A tryptophan on a helix near the end of the chain marks one side of this site on tRNA-specific adenosine deaminase from Betaproteobacteria. The site spans several helices, a strand and neighboring loops, and the binder is a 64-residue, two-helix minibinder. All structures here are predicted, and every verdict on binding is computed from their interfaces rather than measured.

Target sequence: MKNDSLIHWHSMFMGVALLAAARSKDARKRNGACIVGPDNKISGVGYNGLPRGCDDHDEHYWQDDDSDPLNSRHSYIVHAEQNAILNCTSLPLHGSTIYATQYPCPRCVQSIIQVGIKRVVYLDKKAHQERVNAASEKMLADAGVEIESLQALQPESAEWSAELAQFIETSTTNR

Starting binder sequence: SSMAEFLKETLEVIAESKQNLREEIKELKEGGEGNEQRIENAAFILSNLEEAEEQFKKFLEKVQ

Each candidate is built from and compared with the baseline, the best design so far. Changes always refer to the binder.

## Positions 51 and 59

What happens when E51R and F59N are made in the second helix? The candidate scores below the baseline, and no reliable binding arrangement emerges. Originally, binder Glu51 only grazes target Arg23, while Phe59 rests against target Leu164 and Phe167. Asparagine may suit that greasy patch poorly, and the new arginine may repel Arg23, but the effects cannot be separated.

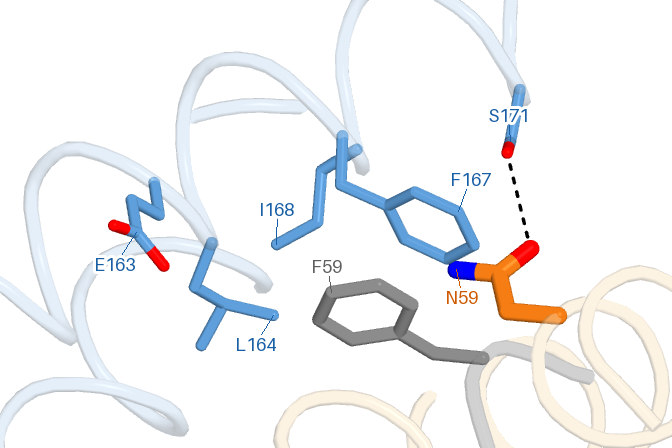
F59N is shown near target Leu164 and Phe167, with the old side chain gray, the new one orange and target residues blue. In every panel, a dashed line is a polar contact in that particular model; the description keeps to bonds found in a majority of the models.

## Positions 40 and 59

How do E40Q and F59R fare? They are predicted to impair binding, again leaving the binder's placement uncertain. Glutamine lacks the charge behind Glu40's salt bridge to target Arg52, and arginine brings a charge to Phe59's hydrophobic spot. Either could be responsible.

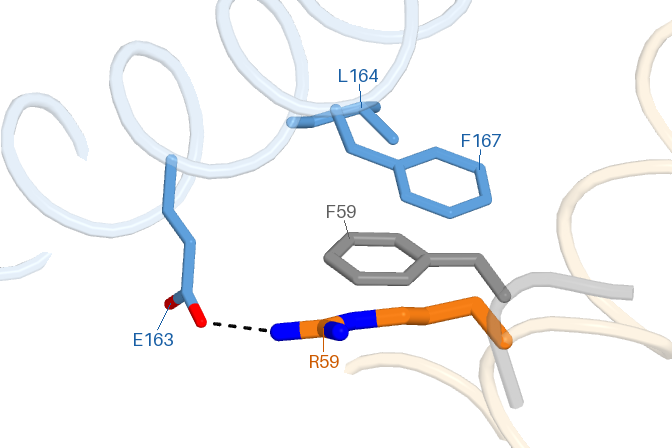
F59R is shown with target Glu163, Leu164 and Phe167.

## Positions 13, 17 and 24

What do V13L, S17Q and E24L do along the first helix? The candidate scores far above the baseline and replaces it. Leu13 keeps valine's contacts with target Trp9 and Phe13 and adds Met12. Where serine merely lay against target Ile42, Gln17 hydrogen-bonds to the backbone of Asn40 and Ile42 and touches Lys41. Leu24 meets target Thr89, as glutamate did. Longer reach at 13 and 17 plausibly helps, though the credit belongs to the set.

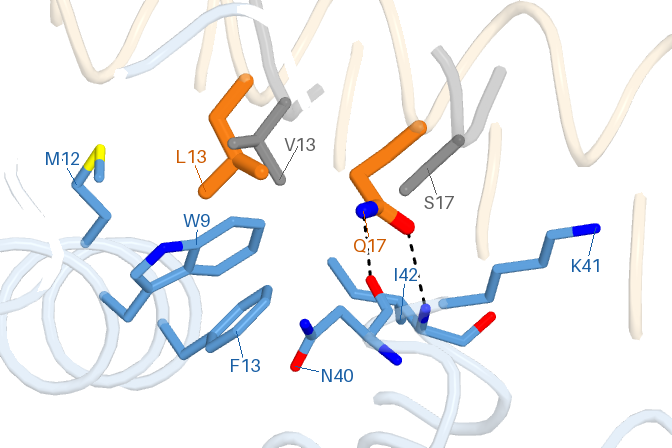
V13L and S17Q are shown with target Trp9, Met12, Phe13, Asn40 and Ile42.

## Positions 13 and 17

What follows from L13F with Q17S? The pair is computed to be unfavorable. Binder Phe13 retains leucine's partners and adds target Ile42, but Ser17 loses the backbone hydrogen bonds, and binder Asn20 leaves target Lys41. Extra bulk apparently does not make up for glutamine's hold on the loop.

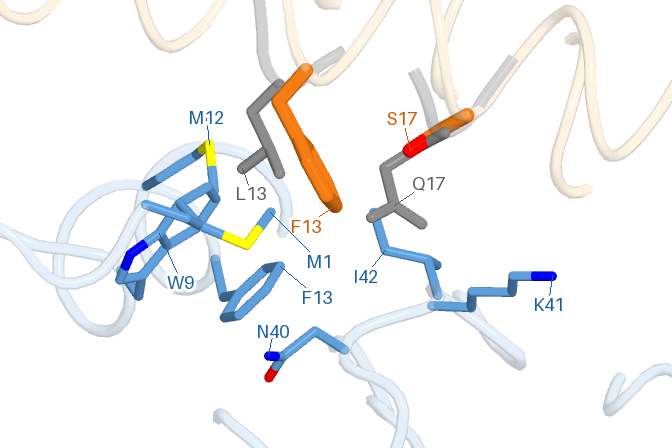
L13F and Q17S are shown with target Trp9, Met12, Asn40, Lys41 and Ile42.

## Positions 40, 48 and 59

How does the second helix take E40K, N48L and F59W? The combination is predicted to be damaging. Binder Glu40, by now only skimming target Arg52, becomes a lysine with no lasting contact. Leu48 gives up asparagine's hydrogen bond to target Arg23 and sits against Ala20 and Val45. Trp59 adds target Trp160 to phenylalanine's partners, but binder Met3, Phe44 and Ala52 lose contacts. No single culprit can be identified.

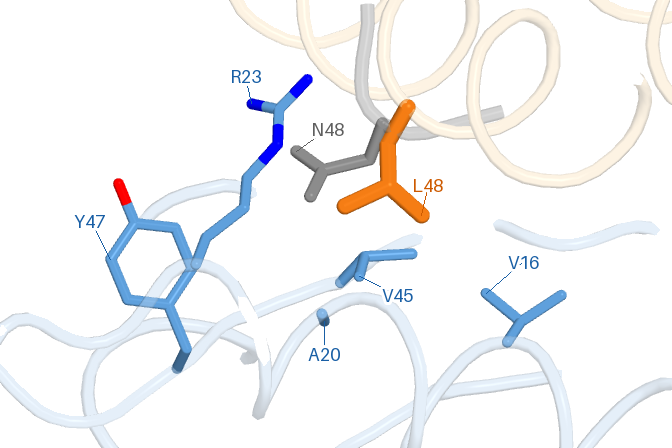
N48L is shown with target Ala20, Arg23 and Val45.

## Position 20

Does N20D in the first helix make a difference? It is predicted to be tolerated, and the baseline stays. Aspartate lies against target Lys41 just as asparagine does. Despite the opposite charges, no salt bridge appears.

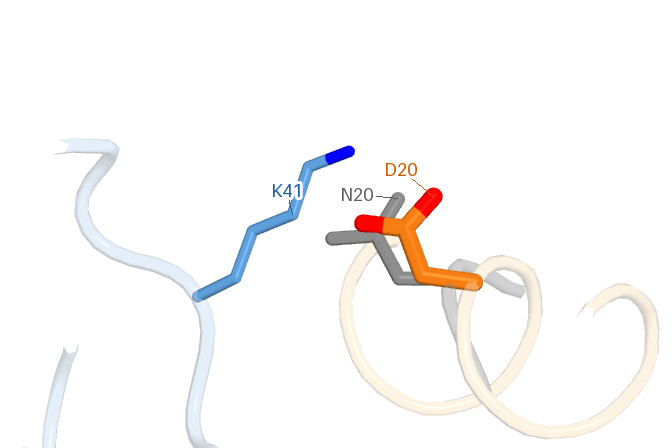
N20D is shown beside target Lys41.

## Positions 9, 41 and 59

What is the effect of E9D, N41V and F59L? The candidate scores far below the baseline, with no dependable model of the complex. In the baseline, Glu9 hydrogen-bonds to target His8, Asn41 bonds to the backbone of target Cys88, and Phe59 covers target Glu163, Leu164 and Phe167. Aspartate is shorter, valine has no hydrogen-bonding side chain and leucine offers less surface, so several attachments may weaken together.

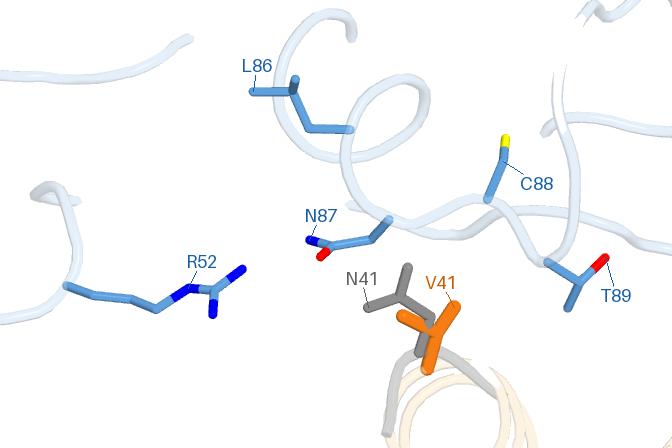
N41V is shown with target Asn87, Cys88 and Thr89.

## Positions 10 and 48

What comes of T10M and N48Y, one in each helix? The candidate scores level with the baseline and is not kept. Met10 adds target Gly15 to threonine's contact with Met12. Tyr48 trades the hydrogen bond to target Arg23 for bonds to the backbone of Val16 and Ala20, and spreads onto Leu19. Binder Phe44, Leu49 and Ala52 lose contacts, perhaps offsetting these gains.

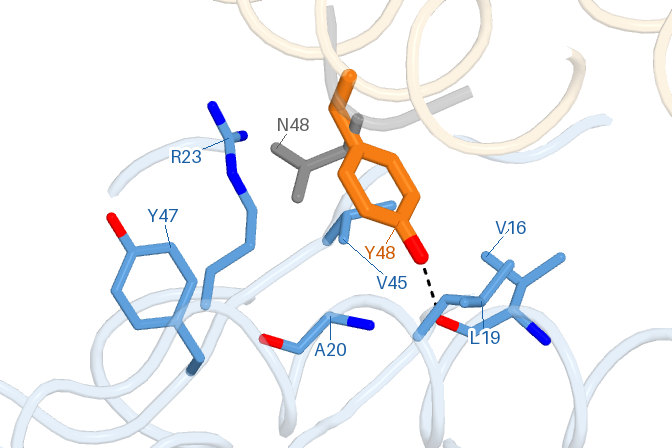
N48Y is shown with target Val16, Leu19, Ala20 and Arg23.

## Positions 48 and 55

How do N48D and Q55F compare with the baseline? Predicted binding is essentially unchanged, so neither is adopted. Asp48 turns the hydrogen bond with target Arg23 into a salt bridge. Phe55 keeps glutamine's contact with target Leu19 and reaches Phe167 and Ser171, while binder Phe44 slips off target Asn87. Attractive new contacts need not add up to a better score.

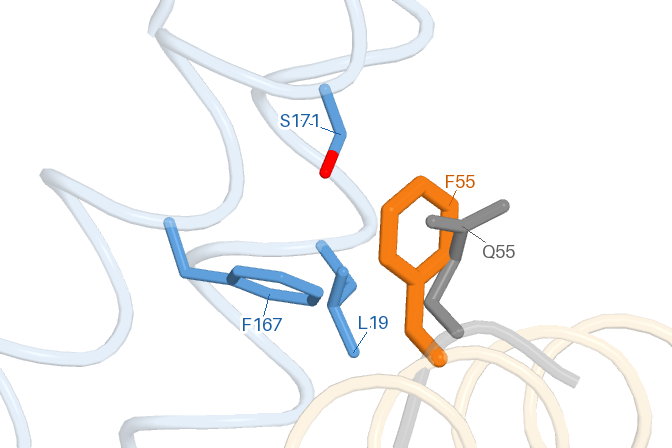
Q55F is shown with target Leu19, Phe167 and Ser171.

## Position 48

What does N48I do alone? It is computed to be neutral, leaving the baseline in place. Isoleucine cannot hydrogen-bond to target Arg23, but still touches it and Val45, and adds Ala20. Nonpolar packing can apparently substitute for the bond, so that loss alone is unlikely to explain the earlier N48L candidate.

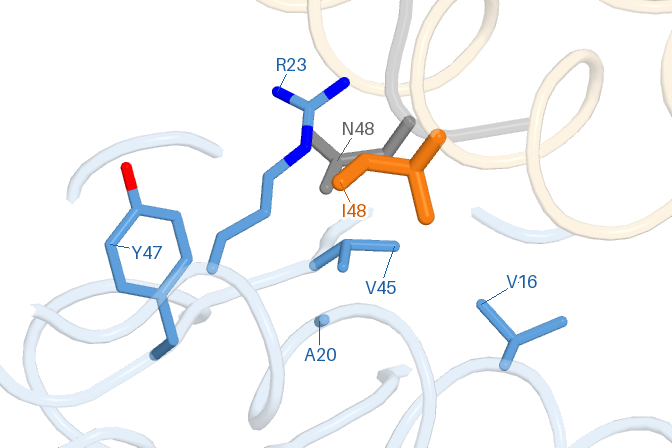
N48I is shown with target Ala20, Arg23 and Val45.

## Position 6

How does the first helix respond to F6G? The change is predicted to be tolerated, though it is not carried forward. Binder Phe6 lies against target Ser11, Met12 and Trp160, whereas glycine only brushes Ile7 and Trp160. Binder Leu7 gains contact with Trp160, which may compensate for the missing ring.

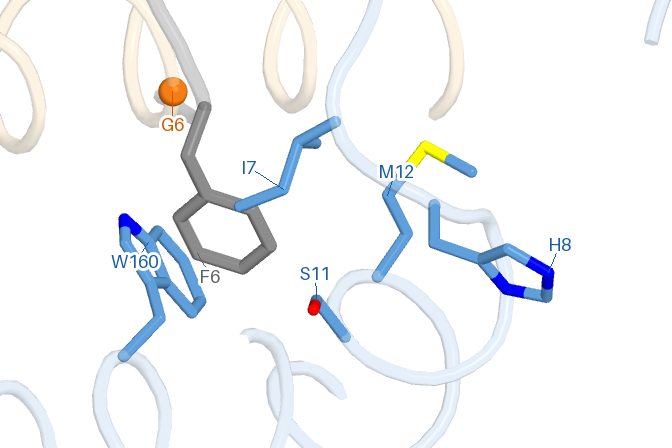
F6G is shown with target Ile7, Ser11, Met12 and Trp160.

## Positions 6, 20 and 41

What about F6D, N20Q and N41Y together? They are predicted to impair binding severely. Asp6 leaves phenylalanine's partners and hydrogen-bonds to target His8, while Gln20 stays against target Lys41. Tyr41 still touches target Asn87 but loses the bond to the Cys88 backbone. Since glycine is tolerated at 6, suspicion falls on the new charge there or the change at 41, more than on the missing ring.

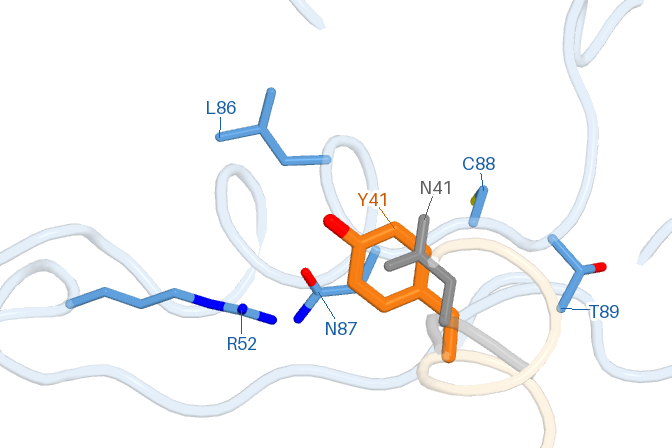
N41Y is shown with target Asn87, Cys88 and Thr89.

## Positions 2 and 10

How do S2W and T10L fare early in the first helix? This candidate scores below the baseline. Binder Ser2 hydrogen-bonds to target Trp160, whereas tryptophan loses that partner and only grazes His8 and Glu156. Leu10 touches target Met12, like threonine. The disruption at position 2 seems the likelier cause, though it is not tested alone.

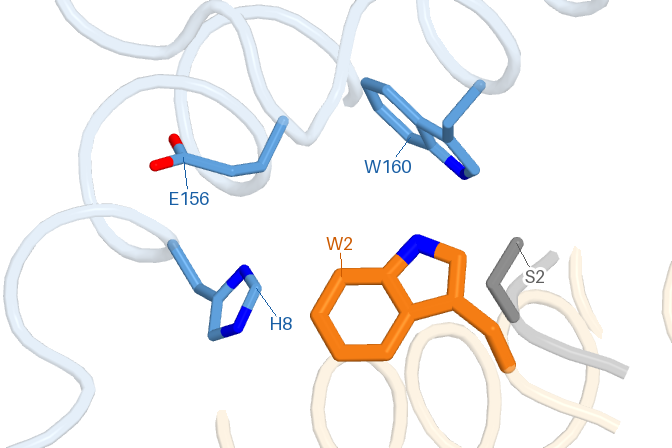
S2W is shown with target His8, Glu156 and Trp160.

## Positions 17 and 20

Do Q17E and N20Q shift the result? They are computed to make little difference, and the baseline stands. Glu17 loses the hydrogen bond to the target Asn40 backbone, but keeps the one to Ile42 and adds contact with Met12. Gln20 still meets target Lys41. Unlike serine, glutamate has glutamine's length, which may preserve enough of the hold.

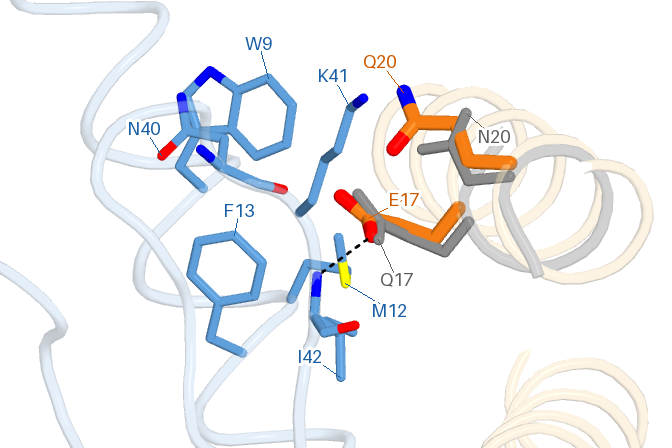
Q17E and N20Q are shown with target Met12, Asn40, Lys41 and Ile42.

## Positions 13, 16 and 42

What results from L13F, E16R and A42E? The set is computed to be strongly unfavorable. Binder Phe13 again reaches target Ile42, and the unchanged Gln17 loses its bonds to the Asn40 and Ile42 backbone. Position 16 has no stable contact before or after, while Glu42 hydrogen-bonds to target Thr89, which alanine hardly touched. The ring may crowd Gln17 away from the loop, although the other changes could contribute.

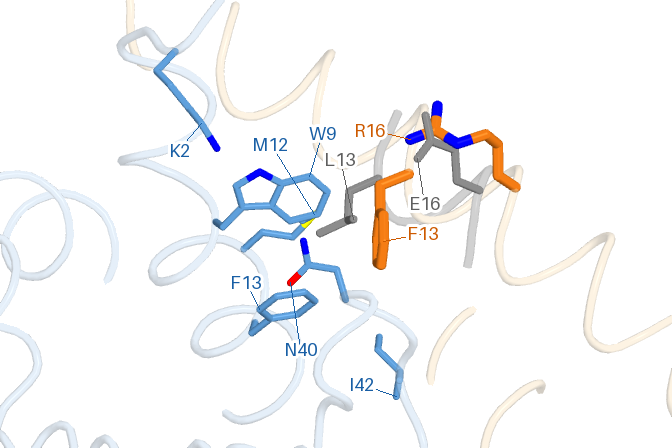
L13F and E16R are shown with target Trp9, Met12, Asn40 and Ile42.

## Position 9

What does the charge reversal E9K do in the first helix? It is predicted to improve binding and enters the baseline. Glutamate's hydrogen bond to target His8 gives way to lysine resting against that residue. Binder Leu13 also gains His8, and Gln17 gains target Met12. Both contacts appear in candidates that score no better, so the contacts do not fully explain this gain.

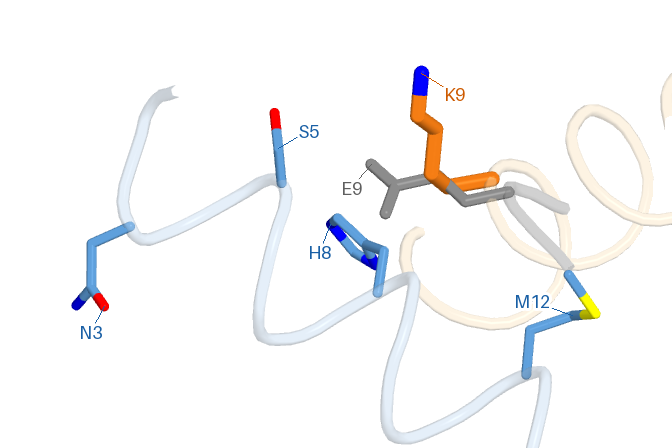
E9K is shown with target His8 and Met12.

## Positions 10 and 51

What happens with T10L and E51F? The pair is predicted to be advantageous, and both changes are kept. Threonine touched only target Met12, but Leu10 now also meets His8, Ser11 and Trp160. Phe51 replaces a glutamate that skimmed target Arg23 with a ring lying against Leu19 and Arg23. Both probably bury more nonpolar surface. Leu10 reached only Met12 alongside S2W, so its fit seems to depend on context.

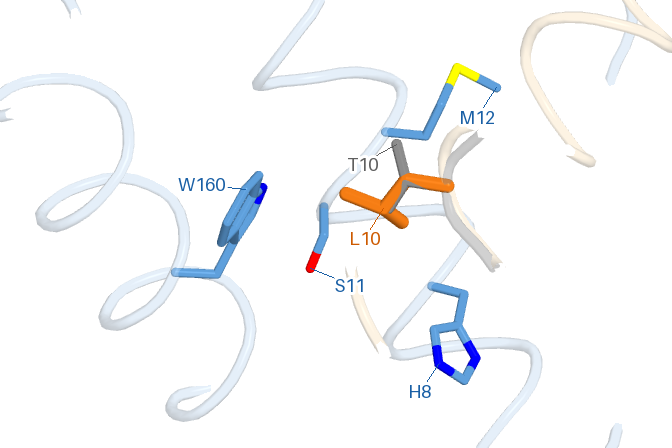
T10L is shown with target His8, Ser11, Met12 and Trp160.

## Positions 3 and 24

How do M3S and L24R affect the first helix? The candidate scores about the same as the baseline and is set aside. Ser3 gives up methionine's contact with target Trp160. Arg24 keeps leucine's contact with target Thr89 and hydrogen-bonds to its backbone, while binder Arg38 loses its own bond there, making this look like an exchange.

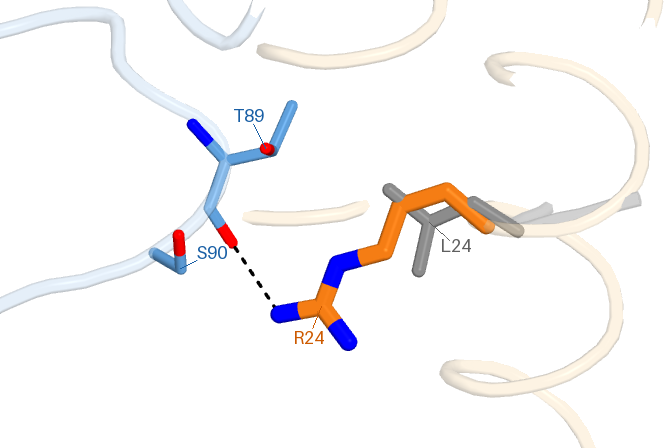
L24R is shown with target Thr89 and Ser90.

## The resulting design

The best design carries E9K, T10L, V13L, S17Q, E24L and E51F. It scores far above the start, and its interface is predicted with confidence.

Final binder sequence: SSMAEFLKKLLELIAEQKQNLRELIKELKEGGEGNEQRIENAAFILSNLEFAEEQFKKFLEKVQ

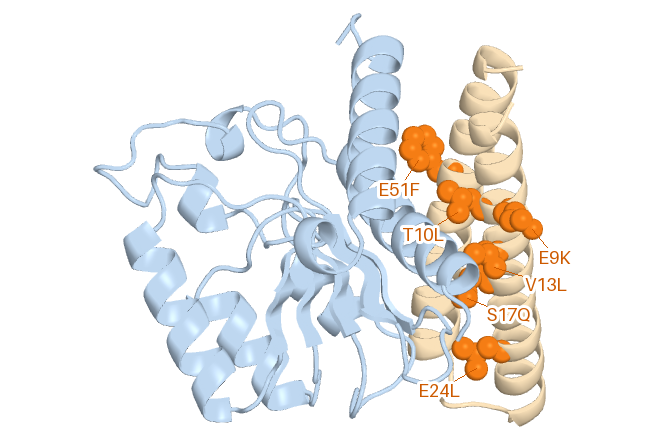
The final complex is shown with the target pale blue, the binder pale orange and side chains that differ from the start as orange spheres.

## What this target wants

On the first helix, the predictions favor leucines at binder positions 10 and 13, covering the target surface around His8, Trp9, Met12 and Trp160. They favor a long polar side chain at 17 that reaches the backbone of target Ile42. Lysine over glutamate at 9 is the only gain traced to a single change.

On the second helix, they favor keeping Asn41 against the target Cys88 backbone, with phenylalanines at 51, against target Leu19 and Arg23, and at 59, against Leu164 and Phe167. Binder Phe44 and Phe56 also line the interface but go untested. Positions 20 and 48 accept varied side chains, and 6 accepts glycine.

The predictions argue against phenylalanine at 13, a return to serine at 17, tryptophan at 2, and replacing Asn41 or Phe59. Each warning comes from combined changes, so it remains an inference.